Nanobody mutants against an ACB domain-containing protein

A lysine flanked by hydrophobic side chains sits in the binding site of this target, an ACB domain-containing protein from Protostomia. All structures and effects on binding here are computed predictions, not measurements.

Target sequence: MNTNEGMQKDIILGVNAIRTNRHEQFERAAEAVKALTKRPTDDELLELYALFKQATLGDNNTSKPGMLDLKGKVKWEAWNKKKGTSQEVAKQAYIDYVNQLIEKYK

Starting nanobody: QLQLVESGGGLVQAGGSMRLSCAASGSDIGYWVGWHRQAPGKQRELVAAIEGGRMGYDDSVKGRFTISRDNTKNTVYLQMNSLKVEDTAVYYCARHDLSKYGKAYWGQGTQVTVSS

Structure prediction before any mutation:
Amino acid sequence: MNTNEGMQKDIILGVNAIRTNRHEQFERAAEAVKALTKRPTDDELLELYALFKQATLGDNNTSKPGMLDLKGKVKWEAWNKKKGTSQEVAKQAYIDYVNQLIEKYK
Amino acid sequence: QLQLVESGGGLVQAGGSMRLSCAASGSDIGYWVGWHRQAPGKQRELVAAIEGGRMGYDDSVKGRFTISRDNTKNTVYLQMNSLKVEDTAVYYCARHDLSKYGKAYWGQGTQVTVSS
């Protein structure tokens, strides 16, 4: 008797292959943004940071930075705005955004 | 649009006191307002901030400086006590909009000079 265990295993292996491929694309995007010859704006750099944090760590569950840590508060808020986005969706969003920036600064 | 005007600066002897005012016009002074200072040849540094009703201070001024706000006057204050020569700087107030990636609205500054 054939069971659903073999089909479930194939689905799991397919999902893992997709995630591995996306992770490689994500790593390549992170390297590509370092090679830009023009510096992105502060807003663009902040969006890259927020997507990277969401992609690598998931939802922001950290405490707010201290009262005088202005840069930390700005970064914290940008990452916090991504809450609810899955890590896989955030990886794809990061890849897409890096591709937009590469085209913009070509 | 929003304009911030600092006042209250001047010359004071070490050990003395001074109160700075930051009056806003054109819009509300905002939720997060900081006092920054810039001494000659140094980078501008944040020394006190008020976020809603919470206050924070740099270690260099803690216990000597007090930030406060009066919403009826749309004004933020910096009370400076036990002033030291190293407090000599141009003092700036700023509103920071964290939701706009930290966009800052600066006043023109007021000079504080502490003589020995």

That lysine, target K73, forms a salt bridge with binder E51. Target M67 and L68 lie in a loop, while D43, L46, L70, K73, V74, E77 and K81 lie in helices. Every mutation is in the binder and is made on the current lead, the best design so far, which is initially the starting nanobody.

What does S99W do in CDR3, where serine makes a backbone hydrogen bond to target K81?

Prediction: The effect is strongly negative, and the mutant cannot be placed reliably on the target. The rigid indole ring may be too bulky for this spot.

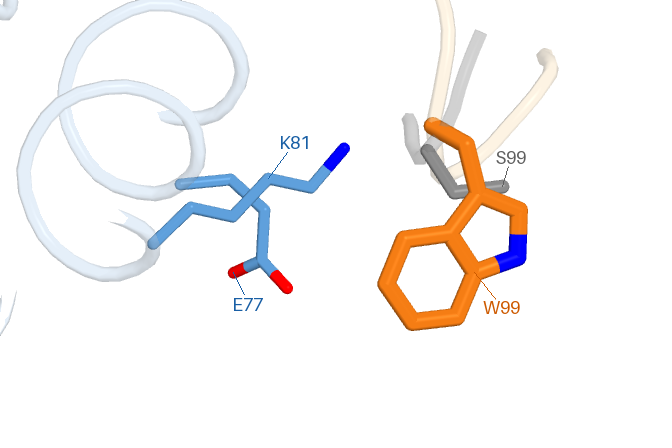
S99W overlaid on the lead's pose near target E77 and K81, with the old side chain gray, the new one orange and target residues blue. Dashes in these pictures mark polar contacts in a single prediction; the discussion ignores those that don't recur across predictions.

Binder W32 in CDR1 and H96 in CDR3 both rest against target L70. What follows from W32A with H96I?

Prediction: This is a far poorer predicted binder, with no dependable pose. Removing both rings probably uncovers target L70, though neither mutation can be blamed individually.

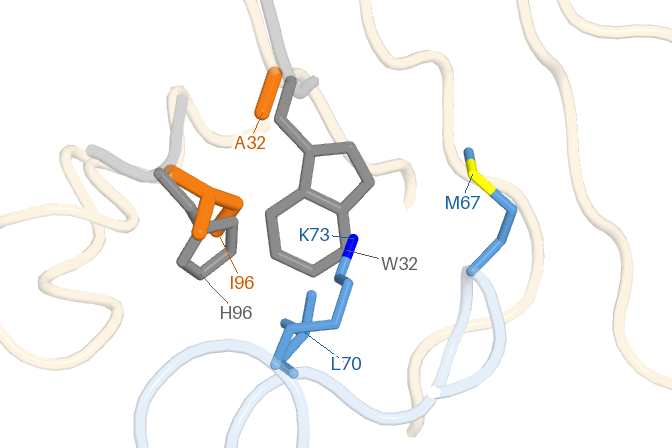
W32A and H96I with target M67, L70 and K73.

How do Y57A and D58P fare together, replacing CDR2 residues that only graze target L68?

Prediction: The mutant is predicted to bind worse, and its placement is uncertain. Such light contacts explain little, but losing a ring and adding a proline might reshape CDR2.

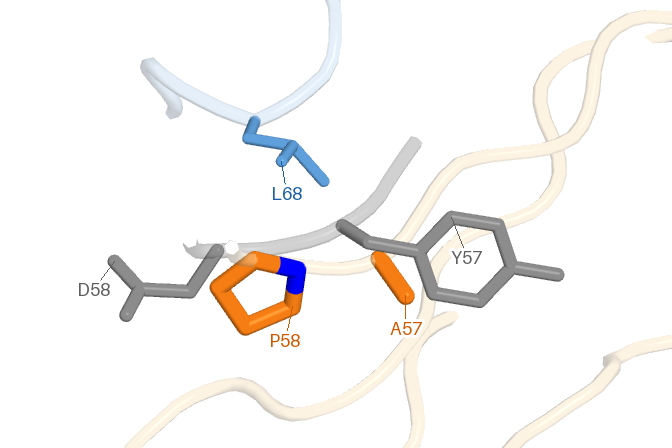
Y57A and D58P with target L68.

What about Y57N alone, at the same glancing contact with target L68?

Prediction: The mutation is predicted to be deleterious, leaving the pose unresolved. The contacts do not show why; tyrosine may support the nanobody's own structure.

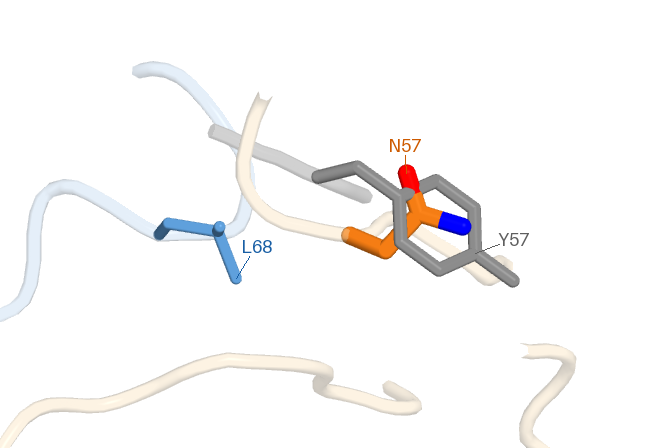
Y57N with target L68.

Binder E51 in CDR2 lies against target M67 and pairs with target K73. What does E51Y do?

Prediction: Binding is predicted to be much worse, and no reliable complex emerges. A neutral ring cannot keep the salt bridge, which likely explains the loss.

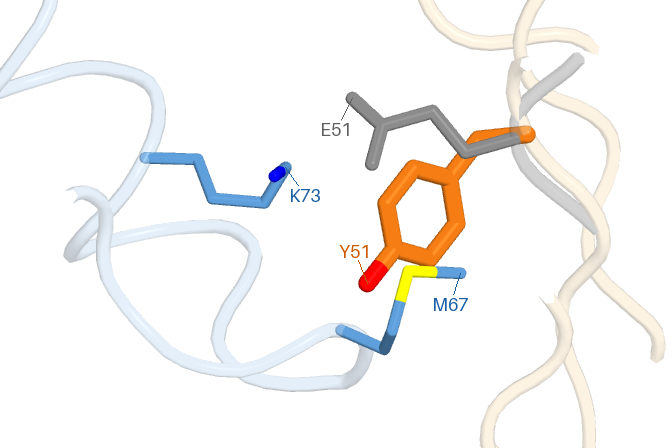
E51Y overlaid on the lead's pose, with target M67 and K73.

What if W32F alters the ring on target L70 while E51W replaces the glutamate touching target M67 and K73?

Prediction: The predicted effect is strongly negative, with no settled pose. The lost salt bridge is a plausible cause, given E51Y, but the share due to W32F is unknown.

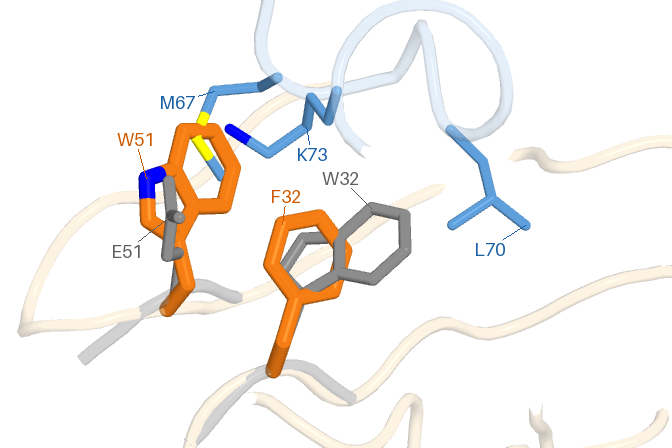
W32F and E51W overlaid on the lead's pose, with target M67, L70 and K73.

Binder R54 in CDR2 touches target M67 and sits near the like charge of target K73, while binder Y101 in CDR3 contacts target D43 and L46. How does R54E with Y101N compare?

Prediction: The pair is predicted to be beneficial, and this mutant replaces the start as the current lead. Binder E54 still touches target M67, and binder N101 hydrogen-bonds to target D43 while contacting target L46. Relief of charge repulsion, the new hydrogen bond or both may be responsible.

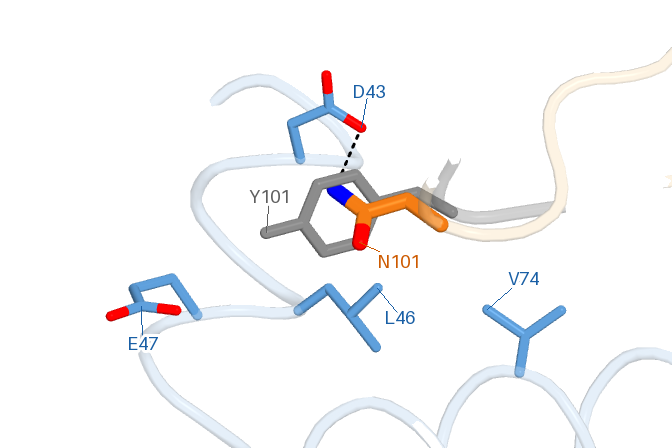
Y101N with target D43, L46, E47 and V74.

What does S99R do to a position whose contact is a backbone hydrogen bond to target K81?

Prediction: The mutant is a better predicted binder and becomes the current lead. Arginine keeps that bond and also lies against target E77. Its flexible, positive side chain probably suits this acidic neighbor in a way tryptophan cannot.

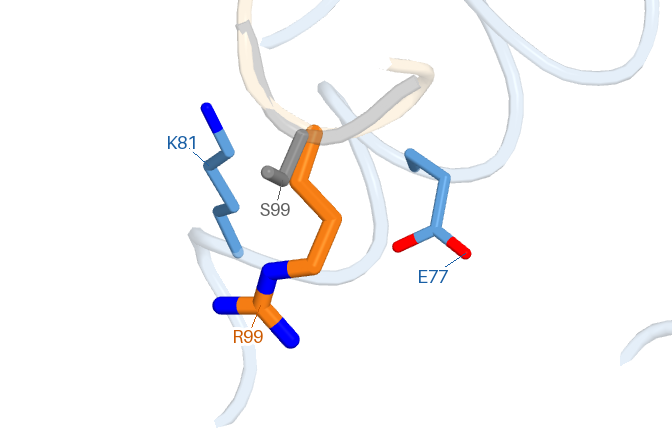
S99R with target E77 and K81.

In the current lead, binder W32 hydrogen-bonds to the backbone of target M67 and presses against target L70 and K73. What is the effect of W32Y?

Prediction: The predicted effect is positive, so W32Y is carried forward. Tyrosine makes the same contacts, which leaves the gain unexplained; perhaps its smaller ring fits more comfortably while still donating a hydrogen bond.

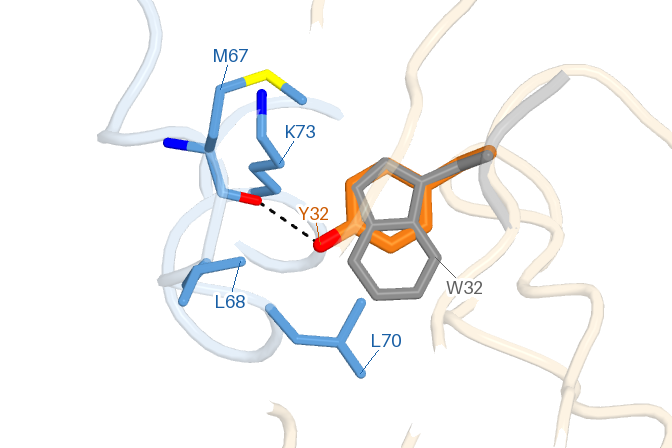
W32Y with target M67, L68, L70 and K73.

Binder R99 now forms a salt bridge with target E77, besides packing there and bonding to target K81. What happens with R99A?

Prediction: The mutant is predicted to bind worse, so arginine stays. Alanine retains contact with target E77 and the backbone bond to target K81, which points to the missing salt bridge as the likely cost.

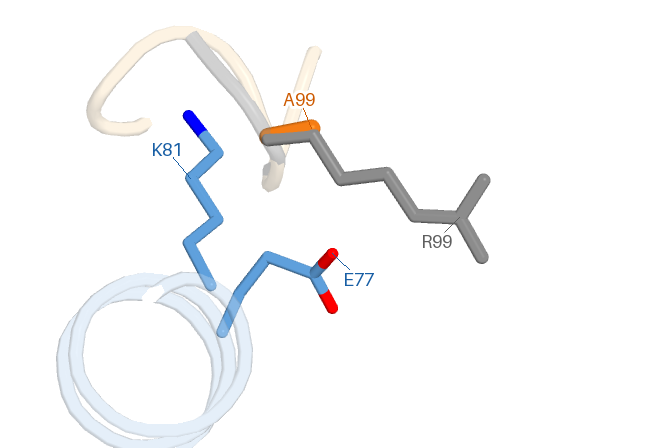
R99A with target E77 and K81.

How does L98G fare in CDR3, where leucine leans on target K73?

Prediction: It is predicted to be highly deleterious, with no trustworthy pose. Glycine offers nothing to cover the lysine's hydrocarbon stem and may also loosen the loop.

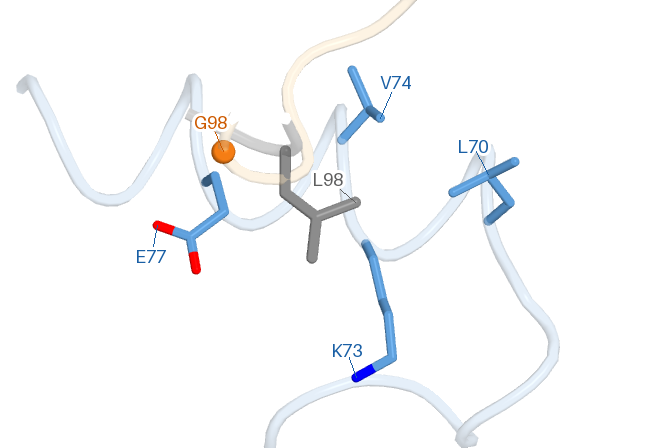
L98G overlaid on the lead's pose, with target L70, K73, V74 and E77.

Binder Y32 bonds to the backbone of target M67 and contacts target L70 and K73. What does Y32L change?

Prediction: This mutant is a poorer predicted binder. Leucine loses the hydrogen bond and only brushes target L70 and K73. Elsewhere, binder L98 gains contact with target V74 and E77, while binder N101 stops packing against target D43. The added contacts apparently cannot replace a hydrogen-bonding ring.

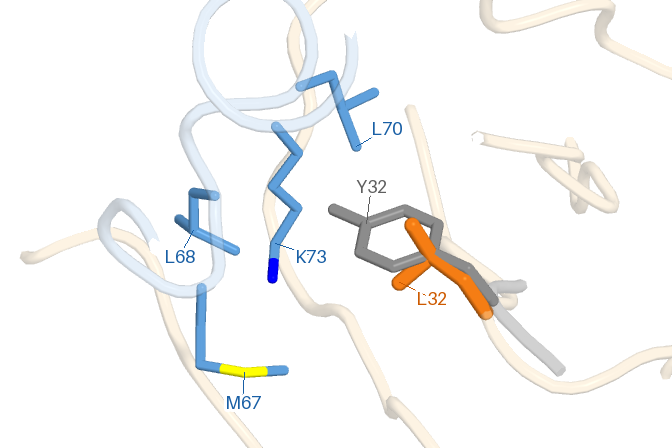
Y32L with target M67, L68, L70 and K73.

Binder E51 and L98 both meet target K73, and E51 also touches target M67. What comes of E51M with L98Q?

Prediction: Predicted binding is far worse, and the complex is poorly defined. Methionine removes the charge and glutamine makes a hydrophobic contact polar; either or both could matter.

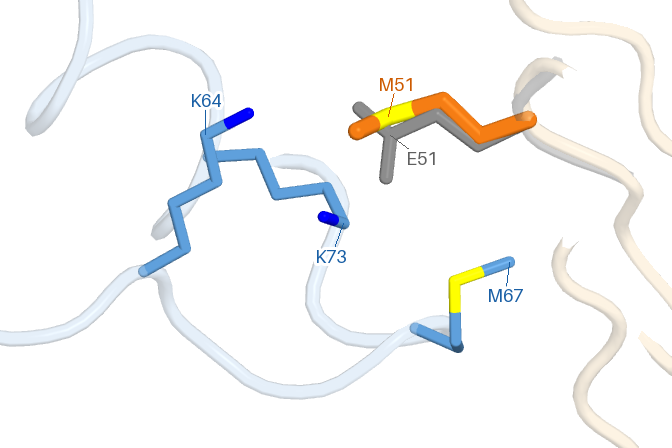
E51M overlaid on the lead's pose, with target K64, M67 and K73.

In CDR2, binder G56 skims target M67 and L68, and binder Y57 skims target L68. How does G56L with Y57Q do?

Prediction: The pair has a large negative predicted effect and yields no reliable placement. Crowding of the target loop or a distorted CDR2 is possible, but the mutations cannot be separated here.

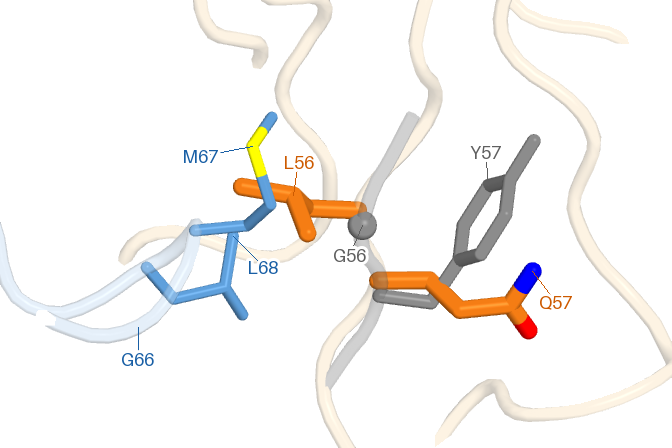
G56L and Y57Q overlaid on the lead's pose, with target G66, M67 and L68.

What if E51W, at the contact with target M67 and K73, accompanies Y57L, at the light contact with target L68?

Prediction: The result is a much poorer predicted binder of uncertain orientation. Like every other mutant lacking binder E51, it probably suffers from losing the salt bridge, though Y57L may contribute.

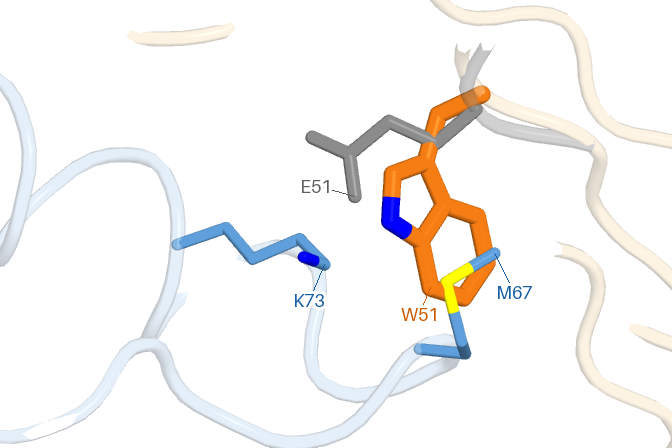
E51W overlaid on the lead's pose, with target M67 and K73.

What does G56Y do alone, where glycine lies just within reach of target M67 and L68?

Prediction: It is predicted to be severely deleterious, and the pose is undetermined. The position may lack room for a large side chain, or need a backbone shape that glycine adopts easily.

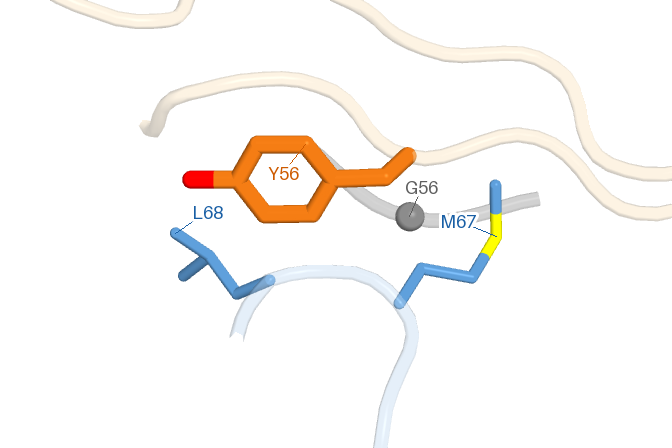
G56Y with target M67 and L68.

The best design overall carries W32Y, R54E, S99R and Y101N. It is predicted to bind far better than the start, with a confidently modelled interface.

Final sequence: QLQLVESGGGLVQAGGSMRLSCAASGSDIGYYVGWHRQAPGKQRELVAAIEGGEMGYDDSVKGRFTISRDNTKNTVYLQMNSLKVEDTAVYYCARHDLRKNGKAYWGQGTQVTVSS

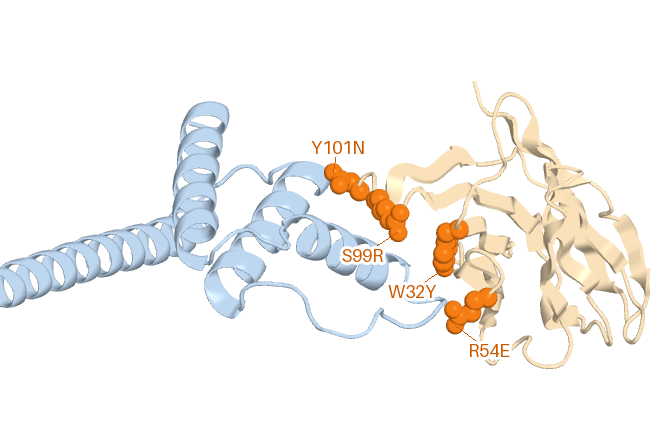
The final complex, with the target pale blue, the binder pale orange and side chains that differ from the start as orange spheres.

The predictions favor a binder that surrounds target K73 with a glutamate at binder position 51 for its charge, a leucine at 98 for packing, and a tyrosine at 32 that also covers target L70 and bonds to the backbone of target M67. Arginine at binder position 99 suits target E77 while keeping the backbone bond to target K81. Binder E54 and N101 are favored as a pair, one removing a positive charge near target K73 and the other bonding to target D43. Binder H96 and framework L46 cover target L70 and L68 respectively, though neither is tested alone. The predictions argue against uncharged replacements at binder position 51, leucine at 32, glycine at 98, tryptophan or alanine at 99, bulky residues at 56 and loss of the tyrosine at 57.